# Fitting a nanobody to a charged helix and its neighboring loop

How does a binder grip a surface where greasy side chains sit among charged ones? Covering hydrocarbon is usually favorable, but covering a charge strips away water that the binder must replace with a polar partner. This site, on a pentapeptide repeat-containing protein from an unclassified Mesorhizobium, poses that problem across a short helix and the loop after it.

Target sequence: MADEIDLELVRSGAKDLSRTDLRHADLTGRDFSGADFSGAKLDRIRAKDANLSGANLSSASIVGADFFHANLTAAILPSVMVAVKITPT

Starting nanobody (VHH): QVQLVETGGGLVQAGGSLRLSCAASGRTSDLIIMAWFRQAPGTEREFVALISWDGRPIYADSVKGRFVISRDNDKNMAYLQMNSLKSEDTAIYYCGAVSIYSKPGSGPEGKFAYWGQGTQVTVSS

All structures and binding effects described here are computed predictions, and none has been measured. Numbering runs sequentially along each chain rather than following an antibody scheme. Every target residue discussed falls within positions 3 to 20, so higher numbers belong to the binder.

The target's helix presents hydrophobic I5 and L9 among acidic E4, D6 and E8, and its loop carries K15, D16 and L17. The nanobody meets them with its framework and its binding loops, CDR1, CDR2 and CDR3. Each trial makes one or more swaps in the running best and is compared with it.

## Trial 1: P104V

In CDR3, P104 rests against the target's D16 and L17 and makes a backbone hydrogen bond to R19. Valine here is predicted to improve binding, and the swap is kept. V104 contacts D16 and hydrogen-bonds to it through the backbone, while the binder's W53 gains contact with S12. Unlike proline, valine has a backbone NH to donate, which may explain the gain.

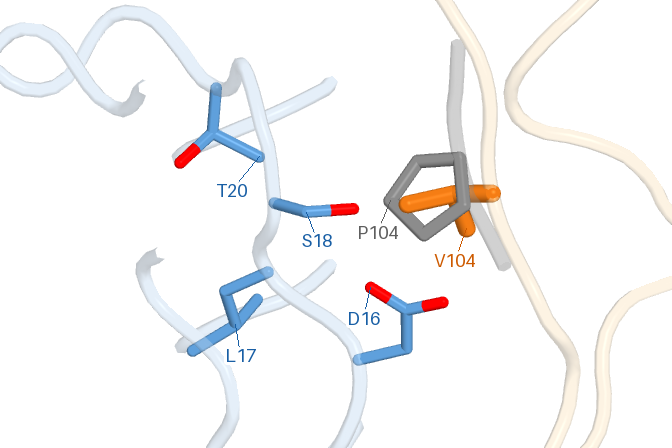
P104V beside target D16, L17, S18 and T20, with the old side chain gray, the new one orange and target residues blue. Here and below, any dashes link polar atoms that lie close in one sampled model; only those that persist from model to model count as bonds in the text.

## Trial 2: I33Y

I33 in CDR1 lies against E8, L9 and S12 on the target helix. Tyrosine is expected to hurt badly, so isoleucine stays. The variant cannot be placed reliably on the target, leaving no contacts to interpret. The ring may simply be too large for this spot.

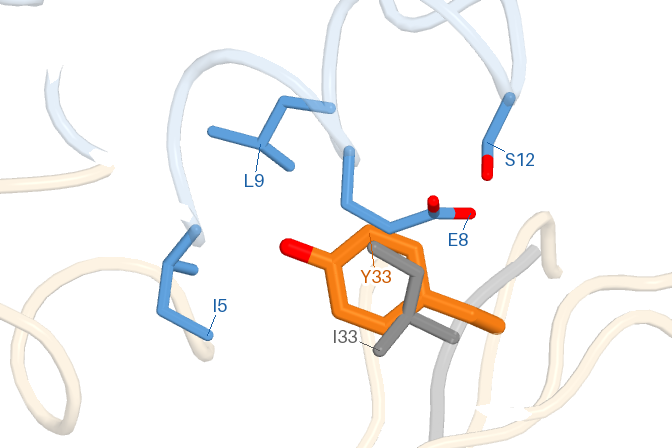
I33Y with target I5, E8, L9 and S12.

## Trial 3: I58E+V98I

I58 in CDR2 touches the target's E4 and E8, while V98 in CDR3 grazes L9. The double swap is a far poorer predicted binder, with no dependable binding geometry, and is dropped. Repulsion between the new glutamate and the acidic helix is plausible, but its effect cannot be separated from the added bulk at 98.

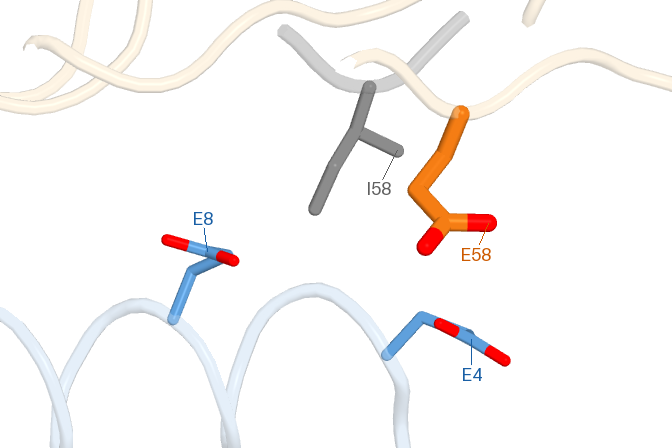
I58E with target E4 and E8.

## Trial 4: S106P

S106 in CDR3 has no consistent contact with the target. Proline is predicted to be beneficial and joins the running best. It only brushes the target's R19, but the binder's F112 now meets I5. Because proline restricts the backbone, it may steady CDR3 in a useful shape.

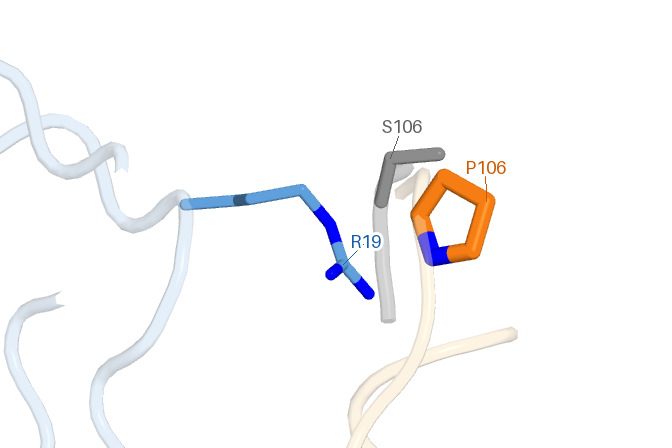
S106P with target R19.

## Trial 5: I58L+I100R

The binder's I58 sits against E4 and E8, and I100 in CDR3 shares a backbone-to-backbone hydrogen bond with the target's K15. Together the swaps are expected to help, and both carry forward.

L58 now touches E4 and I5, while R100 keeps the backbone bond and also lies against K15. In CDR2, S52 loses its hydrogen bond and packing with E8, and D54 no longer sits near that like charge. Better packing and less repulsion could both contribute, though neither swap can be credited alone.

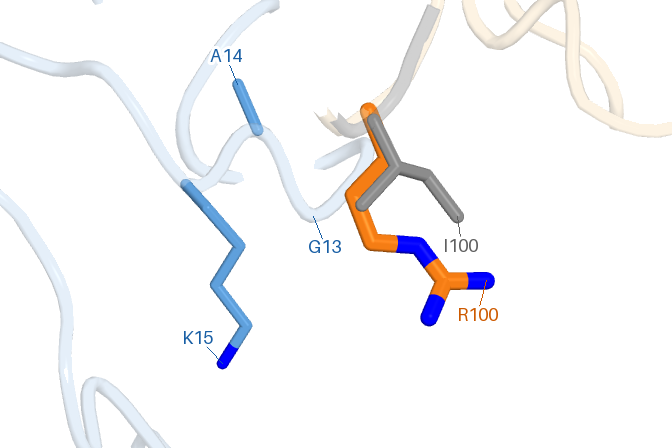
I100R with target G13, A14 and K15.

## Trial 6: S52T+L58G

Within CDR2, S52 skims the target's E8 and S12, and L58 covers E4 and I5. This pair is predicted to impair binding severely and is discarded. T52 reaches E8, but G58 makes no lasting contact, and the binder's I33 loses S12. Removing leucine's hydrophobic surface is a likely cost, although threonine may share the blame.

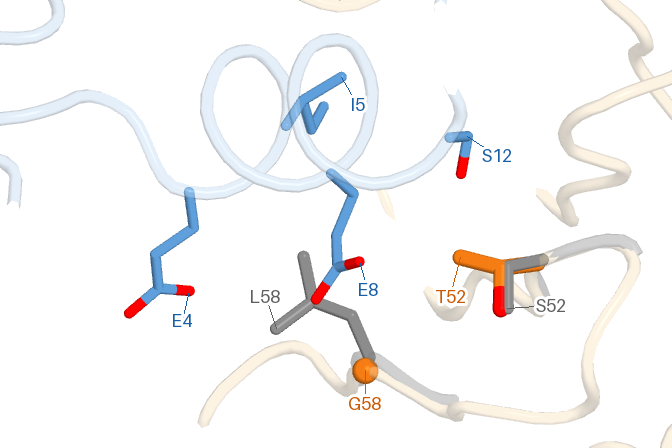
S52T+L58G with target E4, I5, E8 and S12.

## Trial 7: K111Q

K111 in CDR3 lies along the target's I5 and L9 and forms a salt bridge with D6. Glutamine is predicted to be strongly deleterious, so lysine remains. No trustworthy arrangement of the complex emerges. A shorter, neutral side chain cannot form the salt bridge, which suggests that the charge pairing matters.

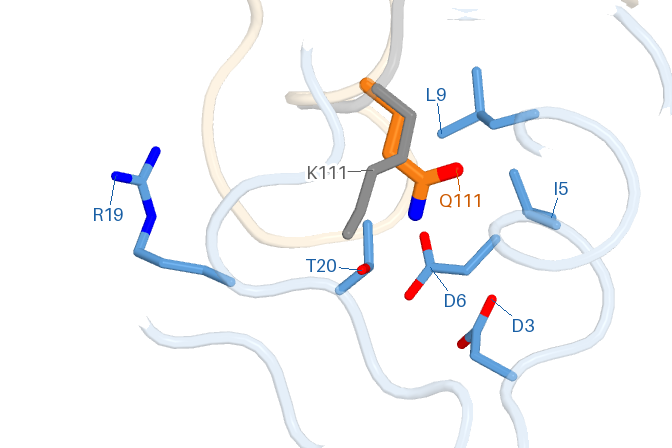
K111Q, laid onto the earlier design's pose, with target D3, I5, D6, L9, R19 and T20.

## Trial 8: W53P

At this point W53 in CDR2 makes only glancing contact with the target's S12. Proline is predicted to be neutral, and the running best is unchanged. P53 settles against S12, so the large indole ring apparently offers little that a small ring cannot.

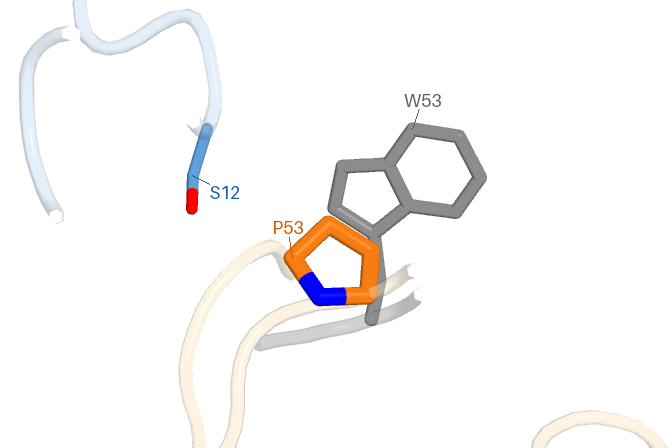
W53P with target S12.

## Trial 9: V104I

The binder's V104 touches D16 and makes backbone hydrogen bonds to D16 and R19. The isoleucine variant is a better predicted binder and becomes the running best.

I104 retains its interactions with D16 and reaches the target's L17. That extra hydrophobic contact seems to outweigh both the lost R19 bond and a closer approach between the positive charges of binder R56 and target R11.

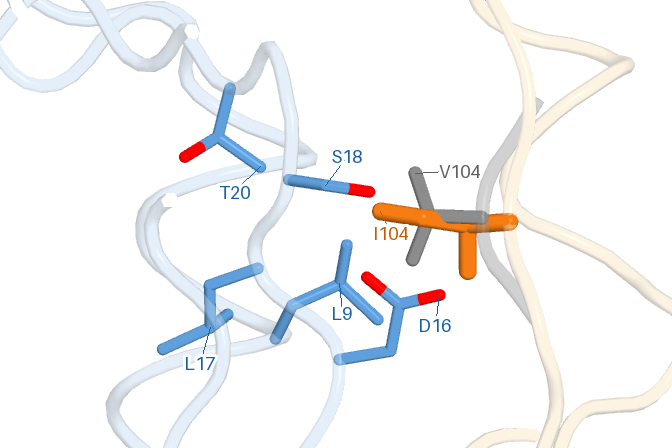
V104I with target L9, D16, L17, S18 and T20.

## Trial 10: K111R

The binder's K111 still spans I5 and L9 and pairs with D6. Arginine is expected to make little difference and is not adopted. It preserves those interactions and adds a hydrogen bond to the backbone of the target's R19, without evident benefit. Set beside glutamine, this points to a need for a long, positive side chain.

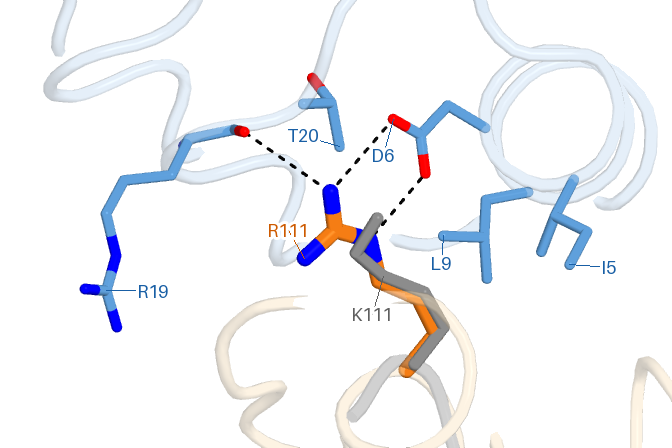
K111R with target I5, D6, L9, R19 and T20.

## Trial 11: I104V+F112V

In CDR3, I104 contacts the target's D16 and L17, and F112 leans on I5. Shrinking both to valine is expected to hurt greatly, and neither swap is kept.

V104 regains the R19 bond but loses L17. V112 and the binder's K111 both lose I5, although P108 picks it up. Valine at 104 has already proved the poorer option in the predictions, but this larger drop suggests that removing the aromatic ring also costs something.

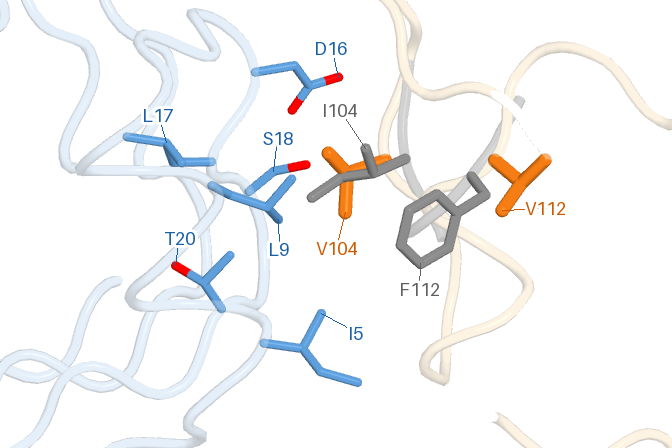
I104V+F112V with target I5, L9, D16, L17, S18 and T20.

## Trial 12: I33G+K103H

The binder's I33 covers E8, L9 and S12, while K103 in CDR3 just reaches D16. The combination is a much poorer predicted binder and is set aside.

H103 hydrogen-bonds to the target's D16 and S18, and V98 and I104 gain packing. However, G33 loses hold of the helix, L50 leaves I5, R56 stops packing against R11, and I104 loses its D16 hydrogen bond. A gap at 33 may outweigh the gains, though the swaps are not tested separately.

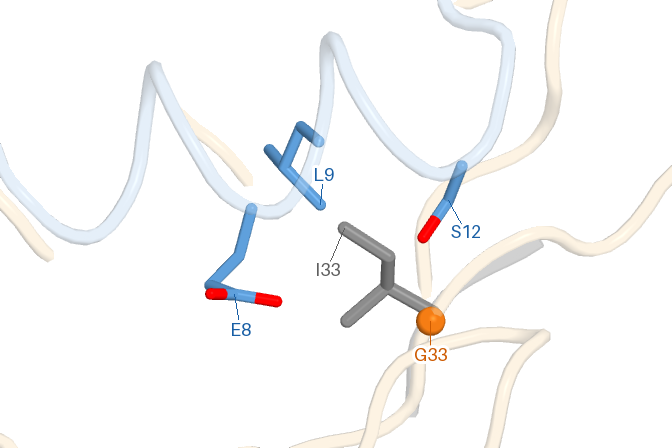
I33G with target E8, L9 and S12.

## Trial 13: I33Y

The tyrosine swap returns in the updated binder, where I33 still meets the target's E8, L9 and S12. Again it is predicted to impair binding severely and is rejected. The complex has no reliable model, so crowding remains an inference, but the intervening swaps have not rescued tyrosine.

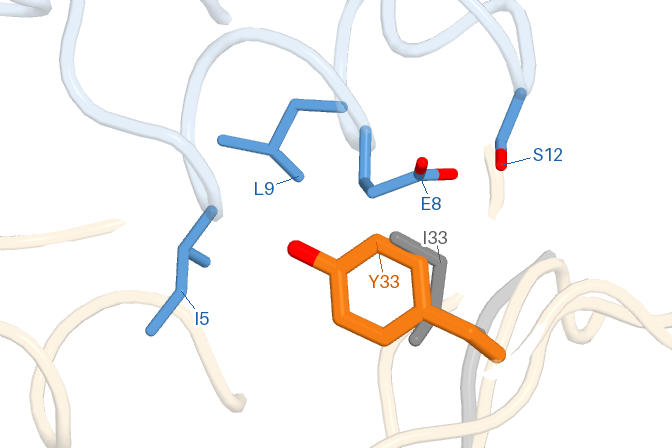
I33Y with target I5, E8, L9 and S12.

## Trial 14: S102Y

S102 in CDR3 has only a faint contact with the target's D16. Tyrosine is predicted to be highly deleterious, and serine stays. Y102 also just grazes D16. Elsewhere the binder's V98, R100 and K103 gain contacts, while K111 loses L9. These mixed changes do not explain so large a loss.

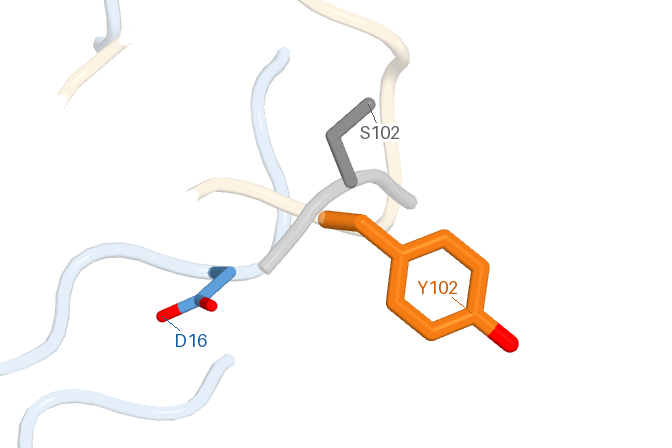
S102Y with target D16.

## Trial 15: I32W

I32 in CDR1 nestles against S12 and A14, where the target's helix turns into loop. Tryptophan is expected to hurt substantially and is not retained. The variant finds no convincing position on the target, perhaps because so large a ring cannot fit close to this turn.

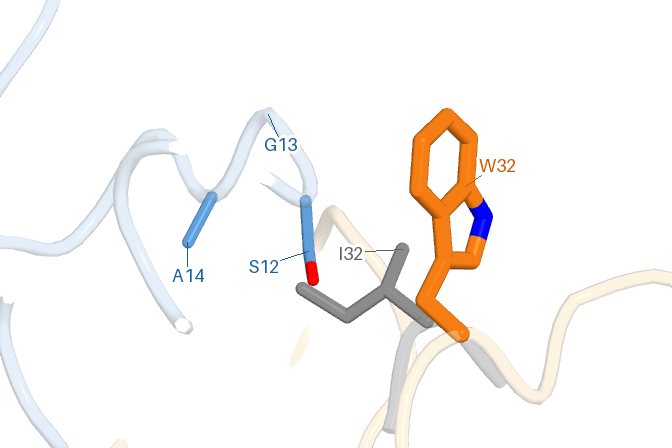
I32W with target S12, G13 and A14.

## Trial 16: R100L

The binder's R100 lies against K15, and their backbones share a hydrogen bond. Leucine is predicted to impair binding, so arginine stays. L100 preserves the bond but touches the target's G13 in place of packing against K15. Isoleucine also lacks that packing, so arginine's reach may be useful despite the like charges.

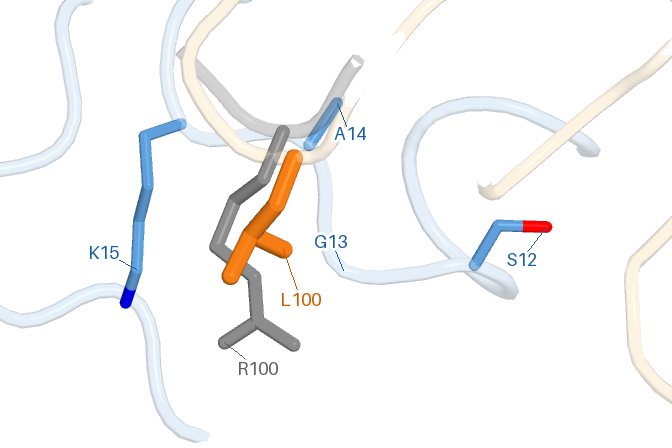
R100L with target S12, G13, A14 and K15.

## Trial 17: P108N

P108 in CDR3 lightly touches the target's I5. Asparagine is predicted to be neutral and is not carried forward. N108 sits more firmly against I5, and the binder's K111 gains a salt bridge with D3. Exposed salt bridges compete with water, which may be why this one brings no clear gain.

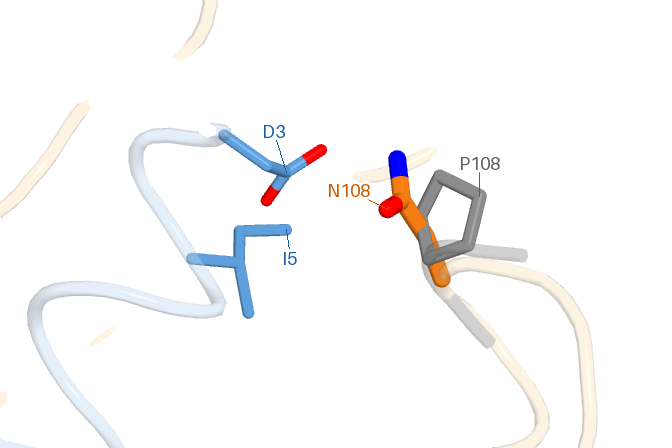
P108N with target D3 and I5.

## Trial 18: L50Y

L50 in CDR2 fits against the target's I5 and E8. The tyrosine variant is a far poorer predicted binder, so leucine remains. Y50 touches the same residues, but the binder's L58 loses I5 and R100 loses its packing with K15. The larger ring may keep its own contacts while disturbing the wider fit.

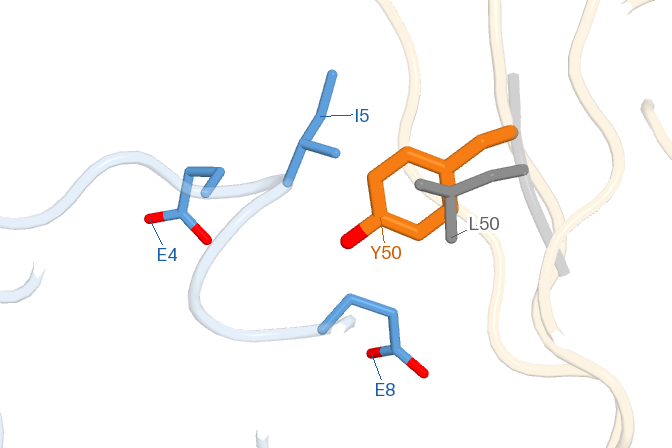
L50Y with target E4, I5 and E8.

## Trial 19: S52I

The binder's S52 is in marginal contact with E8 and S12. Isoleucine is expected to leave binding about the same, and the running best stands. I52 meets the target's R11 and S12, W53 and R100 gain hydrogen bonds to the target backbone, and L58 gains E8 as I33 loses it. The contacts do not explain why these additions bring no net benefit.

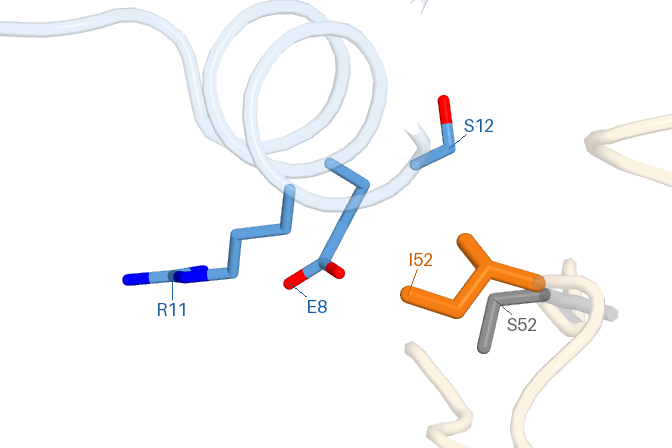
S52I with target E8, R11 and S12.

## What this target wants from a binder

The overall best is the design from trial 9, a far better predicted binder than the start, with a confidently modelled interface. Relative to the starting nanobody, it carries I58L+I100R+P104I+S106P.

Final sequence: QVQLVETGGGLVQAGGSLRLSCAASGRTSDLIIMAWFRQAPGTEREFVALISWDGRPLYADSVKGRFVISRDNDKNMAYLQMNSLKSEDTAIYYCGAVSRYSKIGPGPEGKFAYWGQGTQVTVSS

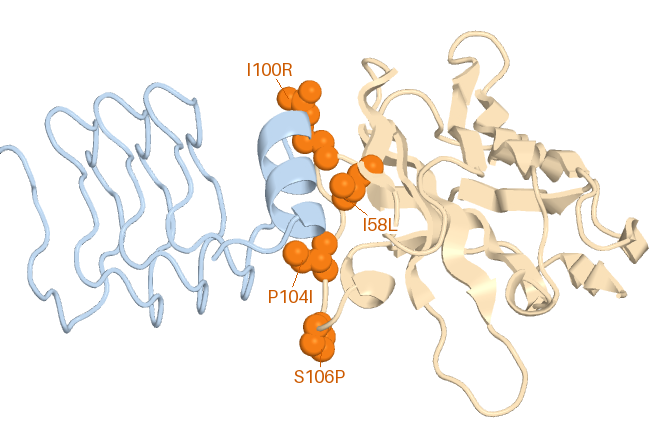
The whole final complex, with the target pale blue, the binder pale orange and side chains that differ from the start as orange spheres.

Along the target helix, the predictions favor closely fitted hydrophobic side chains. The binder's F47, L50, L58 and F112 surround I5, while I33 covers E8, L9 and S12, and I32 meets the turn. Positive side chains answer the acids: R56 pairs with E8, and lysine or arginine at 111 pairs with D6. F47 and R56 are never swapped, so their roles rest on modelled contacts alone.

Along the target loop, the predictions favor backbone hydrogen bonds supported by packing, with arginine at 100 against K15 and isoleucine at 104 against D16 and L17. Proline is preferred to serine at 106, possibly for loop shape. Positions 52, 53 and 108 tolerate the single swaps tried.

The predictions argue against large aromatics at binder positions 32, 33, 50 and 102, and against losing the charge at 111. Glycine at 33 or 58, glutamate at 58 and valine at 112 also look unfavorable, although that evidence comes only from paired swaps.